User: A glutamine on a helix of Providencia soluble cytochrome b562 sits at the centre of the site this nanobody faces.

The target is: MQKKSLPFLFTMGLALCTPPMMAETLSRDMKTLSGTLRTVEQSTDPVQLKDALNVMRAAAQKAQGKTPRKLRGYPQQSPEMQQYRHTYDRLIQQIDEALIYVEQGQIDDAKKVVNNLKITRDLAHKTYR

The starting binder is: EVQLVESGGGVVQPGRSLRLSCAASGFIVEFYSMHWVRQAPGKGLEWIGNIFTAGLTHYNPSLKSLVTISRDDSTNTLYLQMNSLRAEDTAIYYCARAKRGTIGDLGLIDSWGKGTLVTVSS

Backbone model:
Amino acid sequence: MQKKSLPFLFTMGLALCTPPMMAETLSRDMKTLSGTLRTVEQSTDPVQLKDALNVMRAAAQKAQGKTPRKLRGYPQQSPEMQQYRHTYDRLIQQIDEALIYVEQGQIDDAKKVVNNLKITRDLAHKTYR
Amino acid sequence: EVQLVESGGGVVQPGRSLRLSCAASGFIVEFYSMHWVRQAPGKGLEWIGNIFTAGLTHYNPSLKSLVTISRDDSTNTLYLQMNSLRAEDTAIYYCARAKRGTIGDLGLIDSWGKGTLVTVSS
């Protein structure tokens, strides 16, 4: 059980998390998701798949930590913000599953997961773009 | 609030079967790698298996013939079916959620149920 609260006292950047910056950065994250998704859909090369999935995962994590413009002003614990984060939880979990299969050489199983994460990414893009 | 509530434990005779349930709330169980873990008296945590978001399952090799993990996404419930129970299967059984997709890495568990006790005794 850690209790050290040093992060609570330094400039956690409350002002640095203003809407204009987050909105622009989220659009970039979503474009990265789209580009890496195209790569993982088209490739059967394990090295290329692993690299693209890792980039995709990083972009998904970054997007998850942001507030989409559509939800500006909602409390972070609101049902709407929770649903936003749950969508990216699903996507990140799917990316991790694909990575495990790629690392085990099970490319067919990885591609089945890629089909499912495409659906999740498409929904997130439509809902929060 | 994330909650995991196990049920179905109790005293059962050797050789019998038992199904445990885990009711989840605060998140959608289909969206996570979900796990069963047990702890026998005086022993450490033993990973039983998991189910991935796409429904594929993986098991501890030493338990593979004993157990089956499933889930019902419409009721947000995870299940553990155990067959041919022995005294060494006496343990507290935990439902768990991983913070990222994993097979067997307990360090990635971010939410635990309270556990349900299974006692295999004649």

How do they meet?

Reply: Every structure and binding outcome here comes from computation, and none from measurement. With each chain numbered sequentially, not by an antibody scheme, that glutamine is target Q93. It hydrogen-bonds to the backbone of the binder's CDR1 and CDR3 loops, while CDR2 lies over target E97, I100 and Y101. Each design is compared with the best so far, the parent sequence.

User: What does F27L/T53L do?

Reply: F27 in CDR1 has no lasting target contact, while T53 in CDR2 rests against target E97, hydrogen-bonding to it through both backbone and side chain. The design ranks far lower, with no reliable pose. Leucine's lack of a hydroxyl may matter, though the edits are not separated.

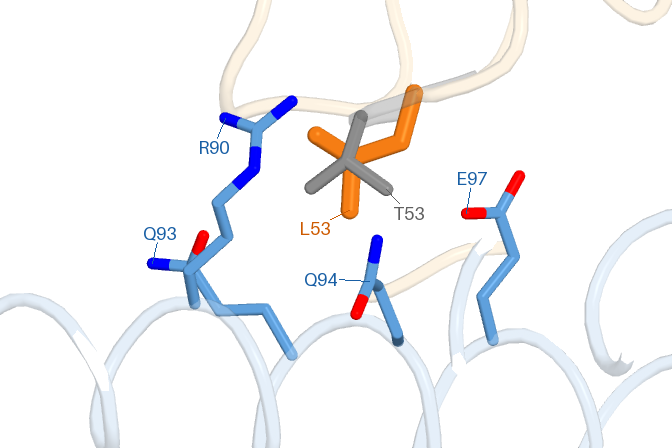
T53L near target R90, Q93, Q94 and E97, with the old side chain gray, the new one orange and target residues blue. Here and below, any dashes link polar atoms that lie close in one sampled model; some don't hold up in repeat predictions, and the text doesn't count them.

User: And H58L?

Reply: H58 in CDR2 hydrogen-bonds to target Y101. With leucine, the modelled interaction gets much weaker and the binder's placement becomes uncertain. The tyrosine probably needs a polar partner here, which a hydrocarbon side chain cannot supply.

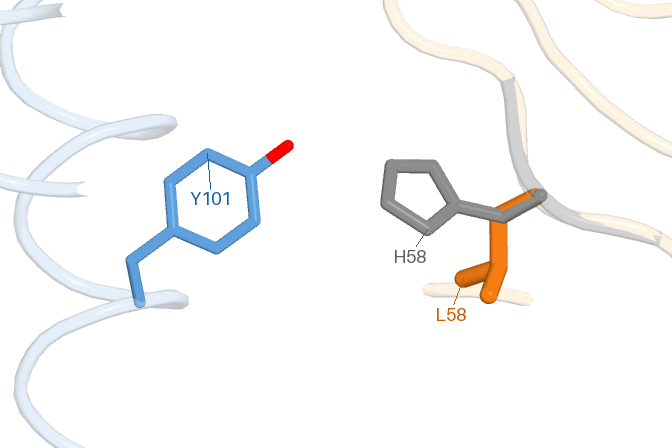
H58L beside target Y101, overlaid on the parent's pose.

User: How does R100N/G101K fare?

Reply: In CDR3, R100 forms a salt bridge with target D96 and lies against target R57 despite their like charges. The backbone of G101 hydrogen-bonds to target Q93 and D96. This design ranks far lower and has no dependable pose. Losing the salt bridge or crowding the glycine's position could each be responsible.

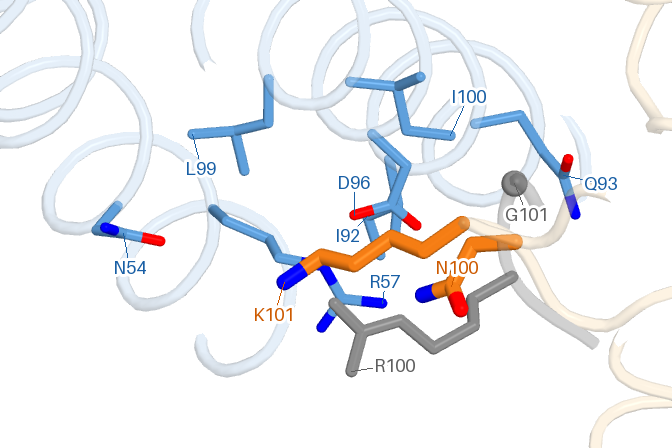
R100N/G101K on the parent's pose, near target R57, Q93, D96 and I100.

User: What about E30G?

Reply: E30 in CDR1 forms a salt bridge with target R90. The design ranks higher and becomes the parent sequence. G30 makes no persistent contact, so the contacts do not explain the gain. Perhaps glycine lets the loop adopt a more comfortable shape.

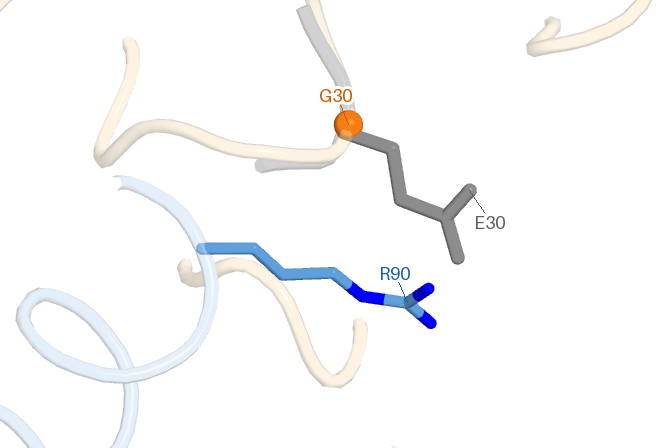
E30G beside target R90.

User: What happens with L56V/G101A?

Reply: L56 in CDR2 leans on target Y101, and G101 has its backbone bonds to target Q93 and D96. The modelled interaction gets much stronger, and both edits carry forward. V56 only grazes Y101, while A101 trades those bonds for packing against target D96 and E97. Binder R100 also gains packing against target R57. The added methyl may fill a small gap, but neither edit can be credited alone.

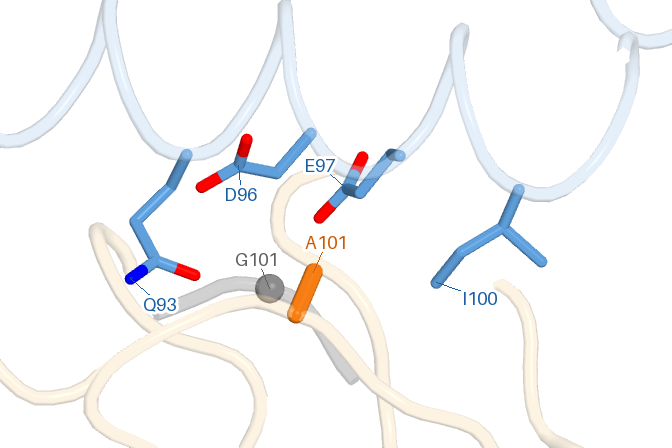
G101A among target Q93, D96, E97 and I100.

User: And T53R/R100A?

Reply: T53 holds target E97, and R100 contacts target D96 and R57. The design falls far below the parent sequence in rank, with no trustworthy placement. Alanine cannot keep the salt bridge, and arginine may be too long for position 53, however suitable its charge looks for E97.

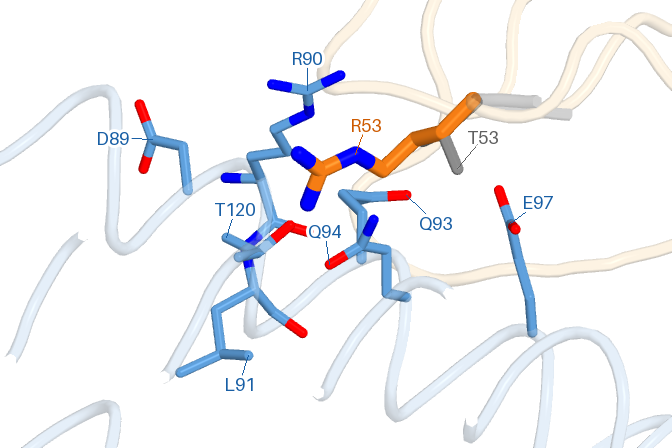
T53R on the parent's pose, near target R90, Q93, Q94 and E97.

User: What does T53Y do alone?

Reply: It replaces the threonine bonded to target E97 with an aromatic residue that also carries a hydroxyl. The modelled interaction gets far weaker, and no clear pose emerges. A hydroxyl evidently is not enough: it probably has to sit on a short side chain, so the backbone can reach E97 too.

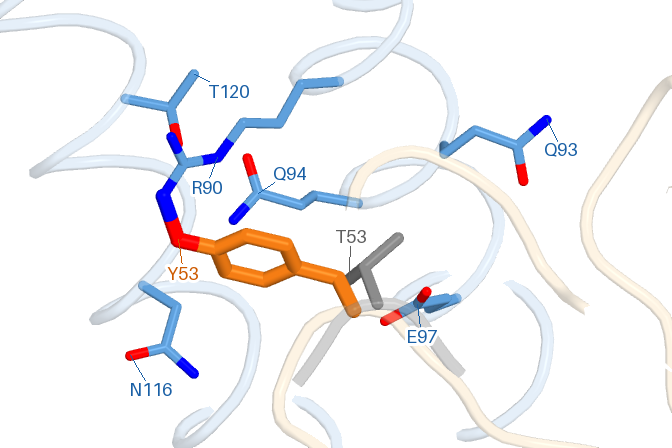
T53Y near target R90, Q93, Q94 and E97.

User: How about F52N/V56S?

Reply: F52 in CDR2 covers target E97, I100 and Y101, while V56 just brushes Y101. The design ranks much lower. N52 still touches E97 and hydrogen-bonds to Y101, but its packing against I100 and Y101 is gone. S56 remains marginal, so the missing aromatic surface is the likelier cause.

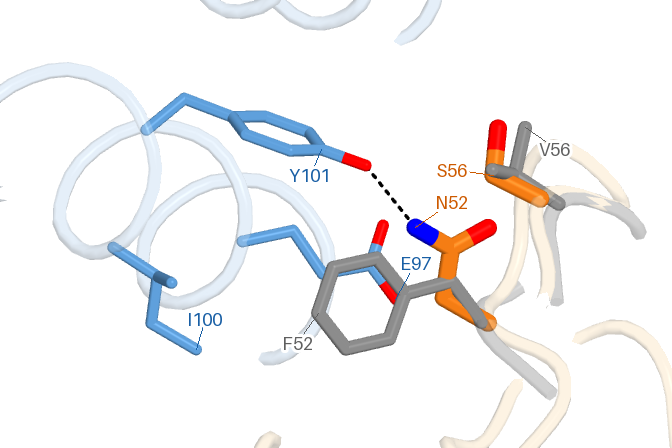
F52N/V56S beside target E97, I100 and Y101.

User: What comes of Y32N/A101S?

Reply: Y32 in CDR1 hydrogen-bonds to target D89 and lies across D89 and Q93, while A101 sits against target D96 and E97. The modelled interaction gets much weaker. S101 hydrogen-bonds to Q93 and touches D96, but N32 hardly reaches Q93. The bonds from binder S33 to target Q93 and from binder H58 to target Y101 also disappear. Serine's new bonds apparently cannot offset these losses.

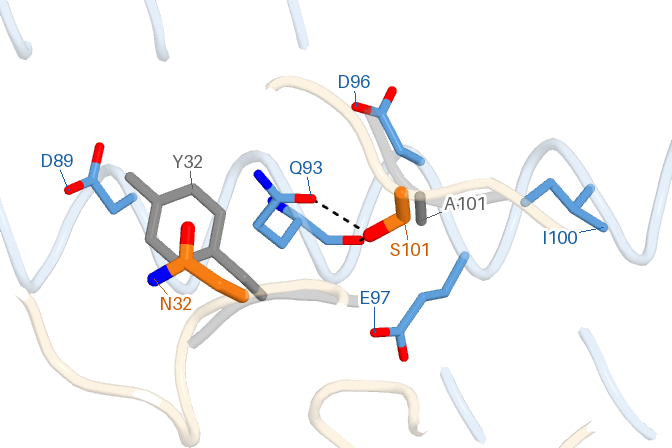
Y32N/A101S with target D89, Q93, D96, E97 and I100.

User: And F52R?

Reply: The F52 ring lies over target E97, I100 and Y101. With arginine, the design ranks far lower and cannot be placed with confidence. Although E97 is acidic, this patch seems to favor a flat, nonpolar surface over a flexible, charged one.

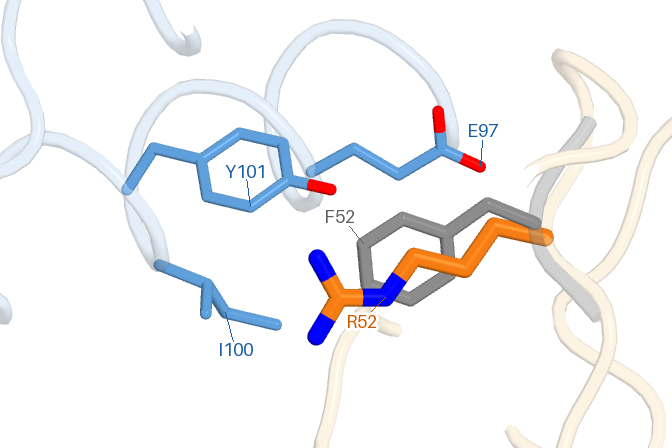
F52R overlaid on the parent's pose, with target E97, I100 and Y101.

User: What does I28P do?

Reply: I28 in CDR1 has no consistent contact with the target. The design ranks higher, so I28P joins the parent sequence. P28 rests against target H86, which also gains hydrogen bonds from binder Y32 and the backbone of binder G26. Proline restricts the backbone and may hold the loop in a shape that suits this histidine.

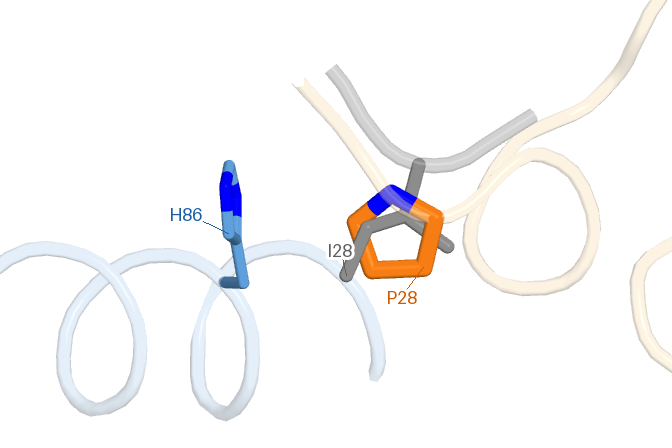
I28P beside target H86.

User: And Y32P?

Reply: Y32 now hydrogen-bonds to target H86 and D89, with its ring against D89 and Q93. The modelled interaction gets far weaker. P32 scarcely meets Q93, and backbone bonds are lost from binder G26 to H86 and from binder S33 and A98 to Q93. New packing, of binder F31 on D89 and binder T53 on Q93, does not compensate. Besides removing the ring, proline probably distorts the loop.

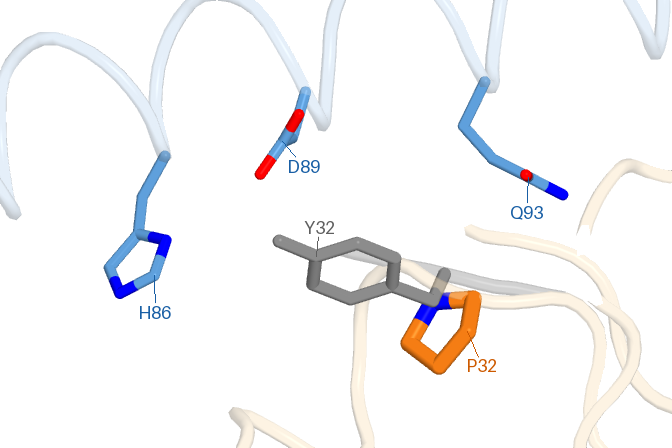
Y32P with target H86, D89 and Q93.

User: How does F31Y compare?

Reply: F31 in CDR1 lies against target H86 and R90. The design ranks about level with the parent sequence, which keeps F31. Y31 makes the same contacts, suggesting that the ring does the work and the hydroxyl adds little.

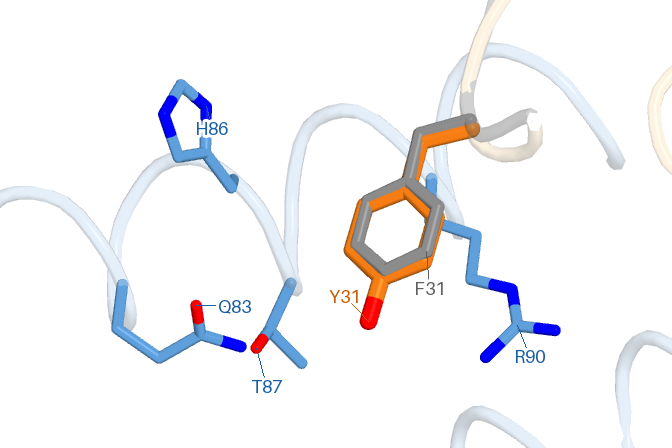
F31Y near target Q83, H86, T87 and R90.

User: What about P28W/T53E?

Reply: P28 touches target H86, and T53 bonds to target E97. This design ranks much lower. W28 only skims target Q83, and H86 loses its bonds to binder G26 and Y32. E53 forms a salt bridge with target R90 and a hydrogen bond with target Q94, but brings negative charge close to E97. Both that repulsion and the loosened hold on H86 may contribute.

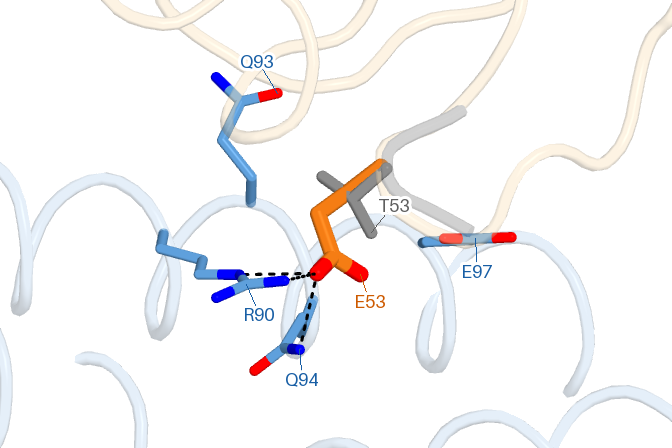
T53E among target R90, Q93, Q94 and E97.

User: What happens with F31Y/H58N?

Reply: F31 contacts target H86 and R90, and H58 bonds to target Y101. The modelled interaction gets weaker. Y31 keeps the ring's contacts, but N58 has no stable partner, and binder I103 comes away from target I100. Since F31Y alone is neutral, H58N is the likely cause. Asparagine is polar but may be too short to reach Y101.

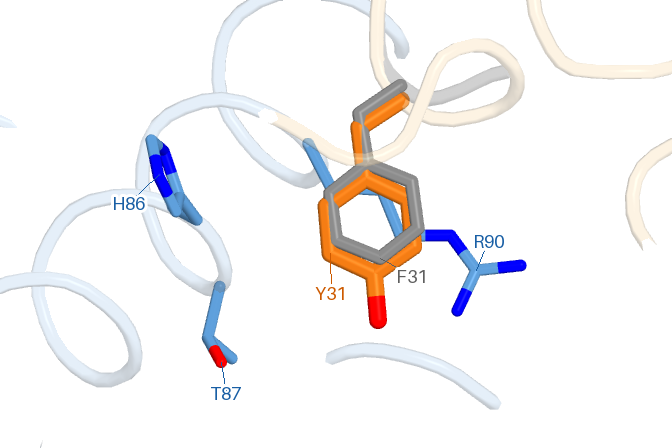
F31Y beside target H86, T87 and R90.

User: And F52I/A101M?

Reply: In the current parent sequence, F52 rests on target E97 and Y101, and A101 on target D96 and E97. The design ranks far lower, with its pose unresolved. Isoleucine may be a poor substitute for a flat ring, or methionine may overfill alanine's space.

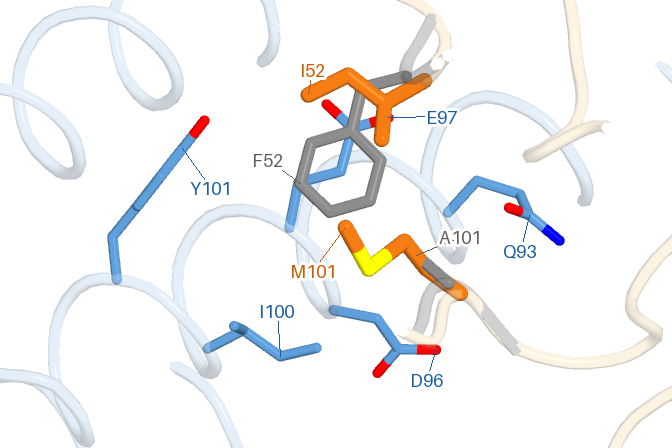
F52I/A101M with target Q93, D96, E97, I100 and Y101.

User: Which design ranks highest overall?

Reply: The one carrying I28P/E30G/L56V/G101A ranks far higher than the start and has a confidently predicted interface.

Its sequence is: EVQLVESGGGVVQPGRSLRLSCAASGFPVGFYSMHWVRQAPGKGLEWIGNIFTAGVTHYNPSLKSLVTISRDDSTNTLYLQMNSLRAEDTAIYYCARAKRATIGDLGLIDSWGKGTLVTVSS

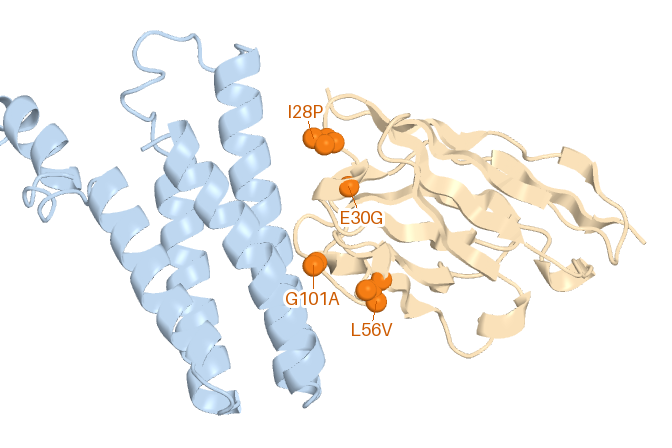
The whole final complex, with the target pale blue, the binder pale orange and side chains that differ from the start as orange spheres.

User: What does this target want from a binder?

Reply: The predictions favor loops that lie close along its helix, with the backbones of binder S33, A98 and K99 bonding to target Q93. In CDR1, they favor tyrosine at 32 for target H86, D89 and Q93, proline at 28 against H86, and either phenylalanine or tyrosine at 31 over H86 and R90. Glycine is preferred to glutamate at 30.

In CDR2, they favor phenylalanine at 52 over target E97 and Y101, the short, hydroxyl-bearing threonine at 53 for E97, and histidine at 58 for Y101. In CDR3, the best design pairs arginine at 100 with target D96 and sets isoleucine at 103 against target I100. Alanine at 101 is favored together with valine at 56, though the evidence for binder positions 56, 100 and 101 comes only from paired edits.

The predictions argue against bulk or charge at binder position 53, removing the rings at 32 or 52, giving up the hydrogen bond at 58 and, less certainly, long side chains at 101. A close fit appears to matter more than an extra salt bridge or hydrogen bond gained at its expense.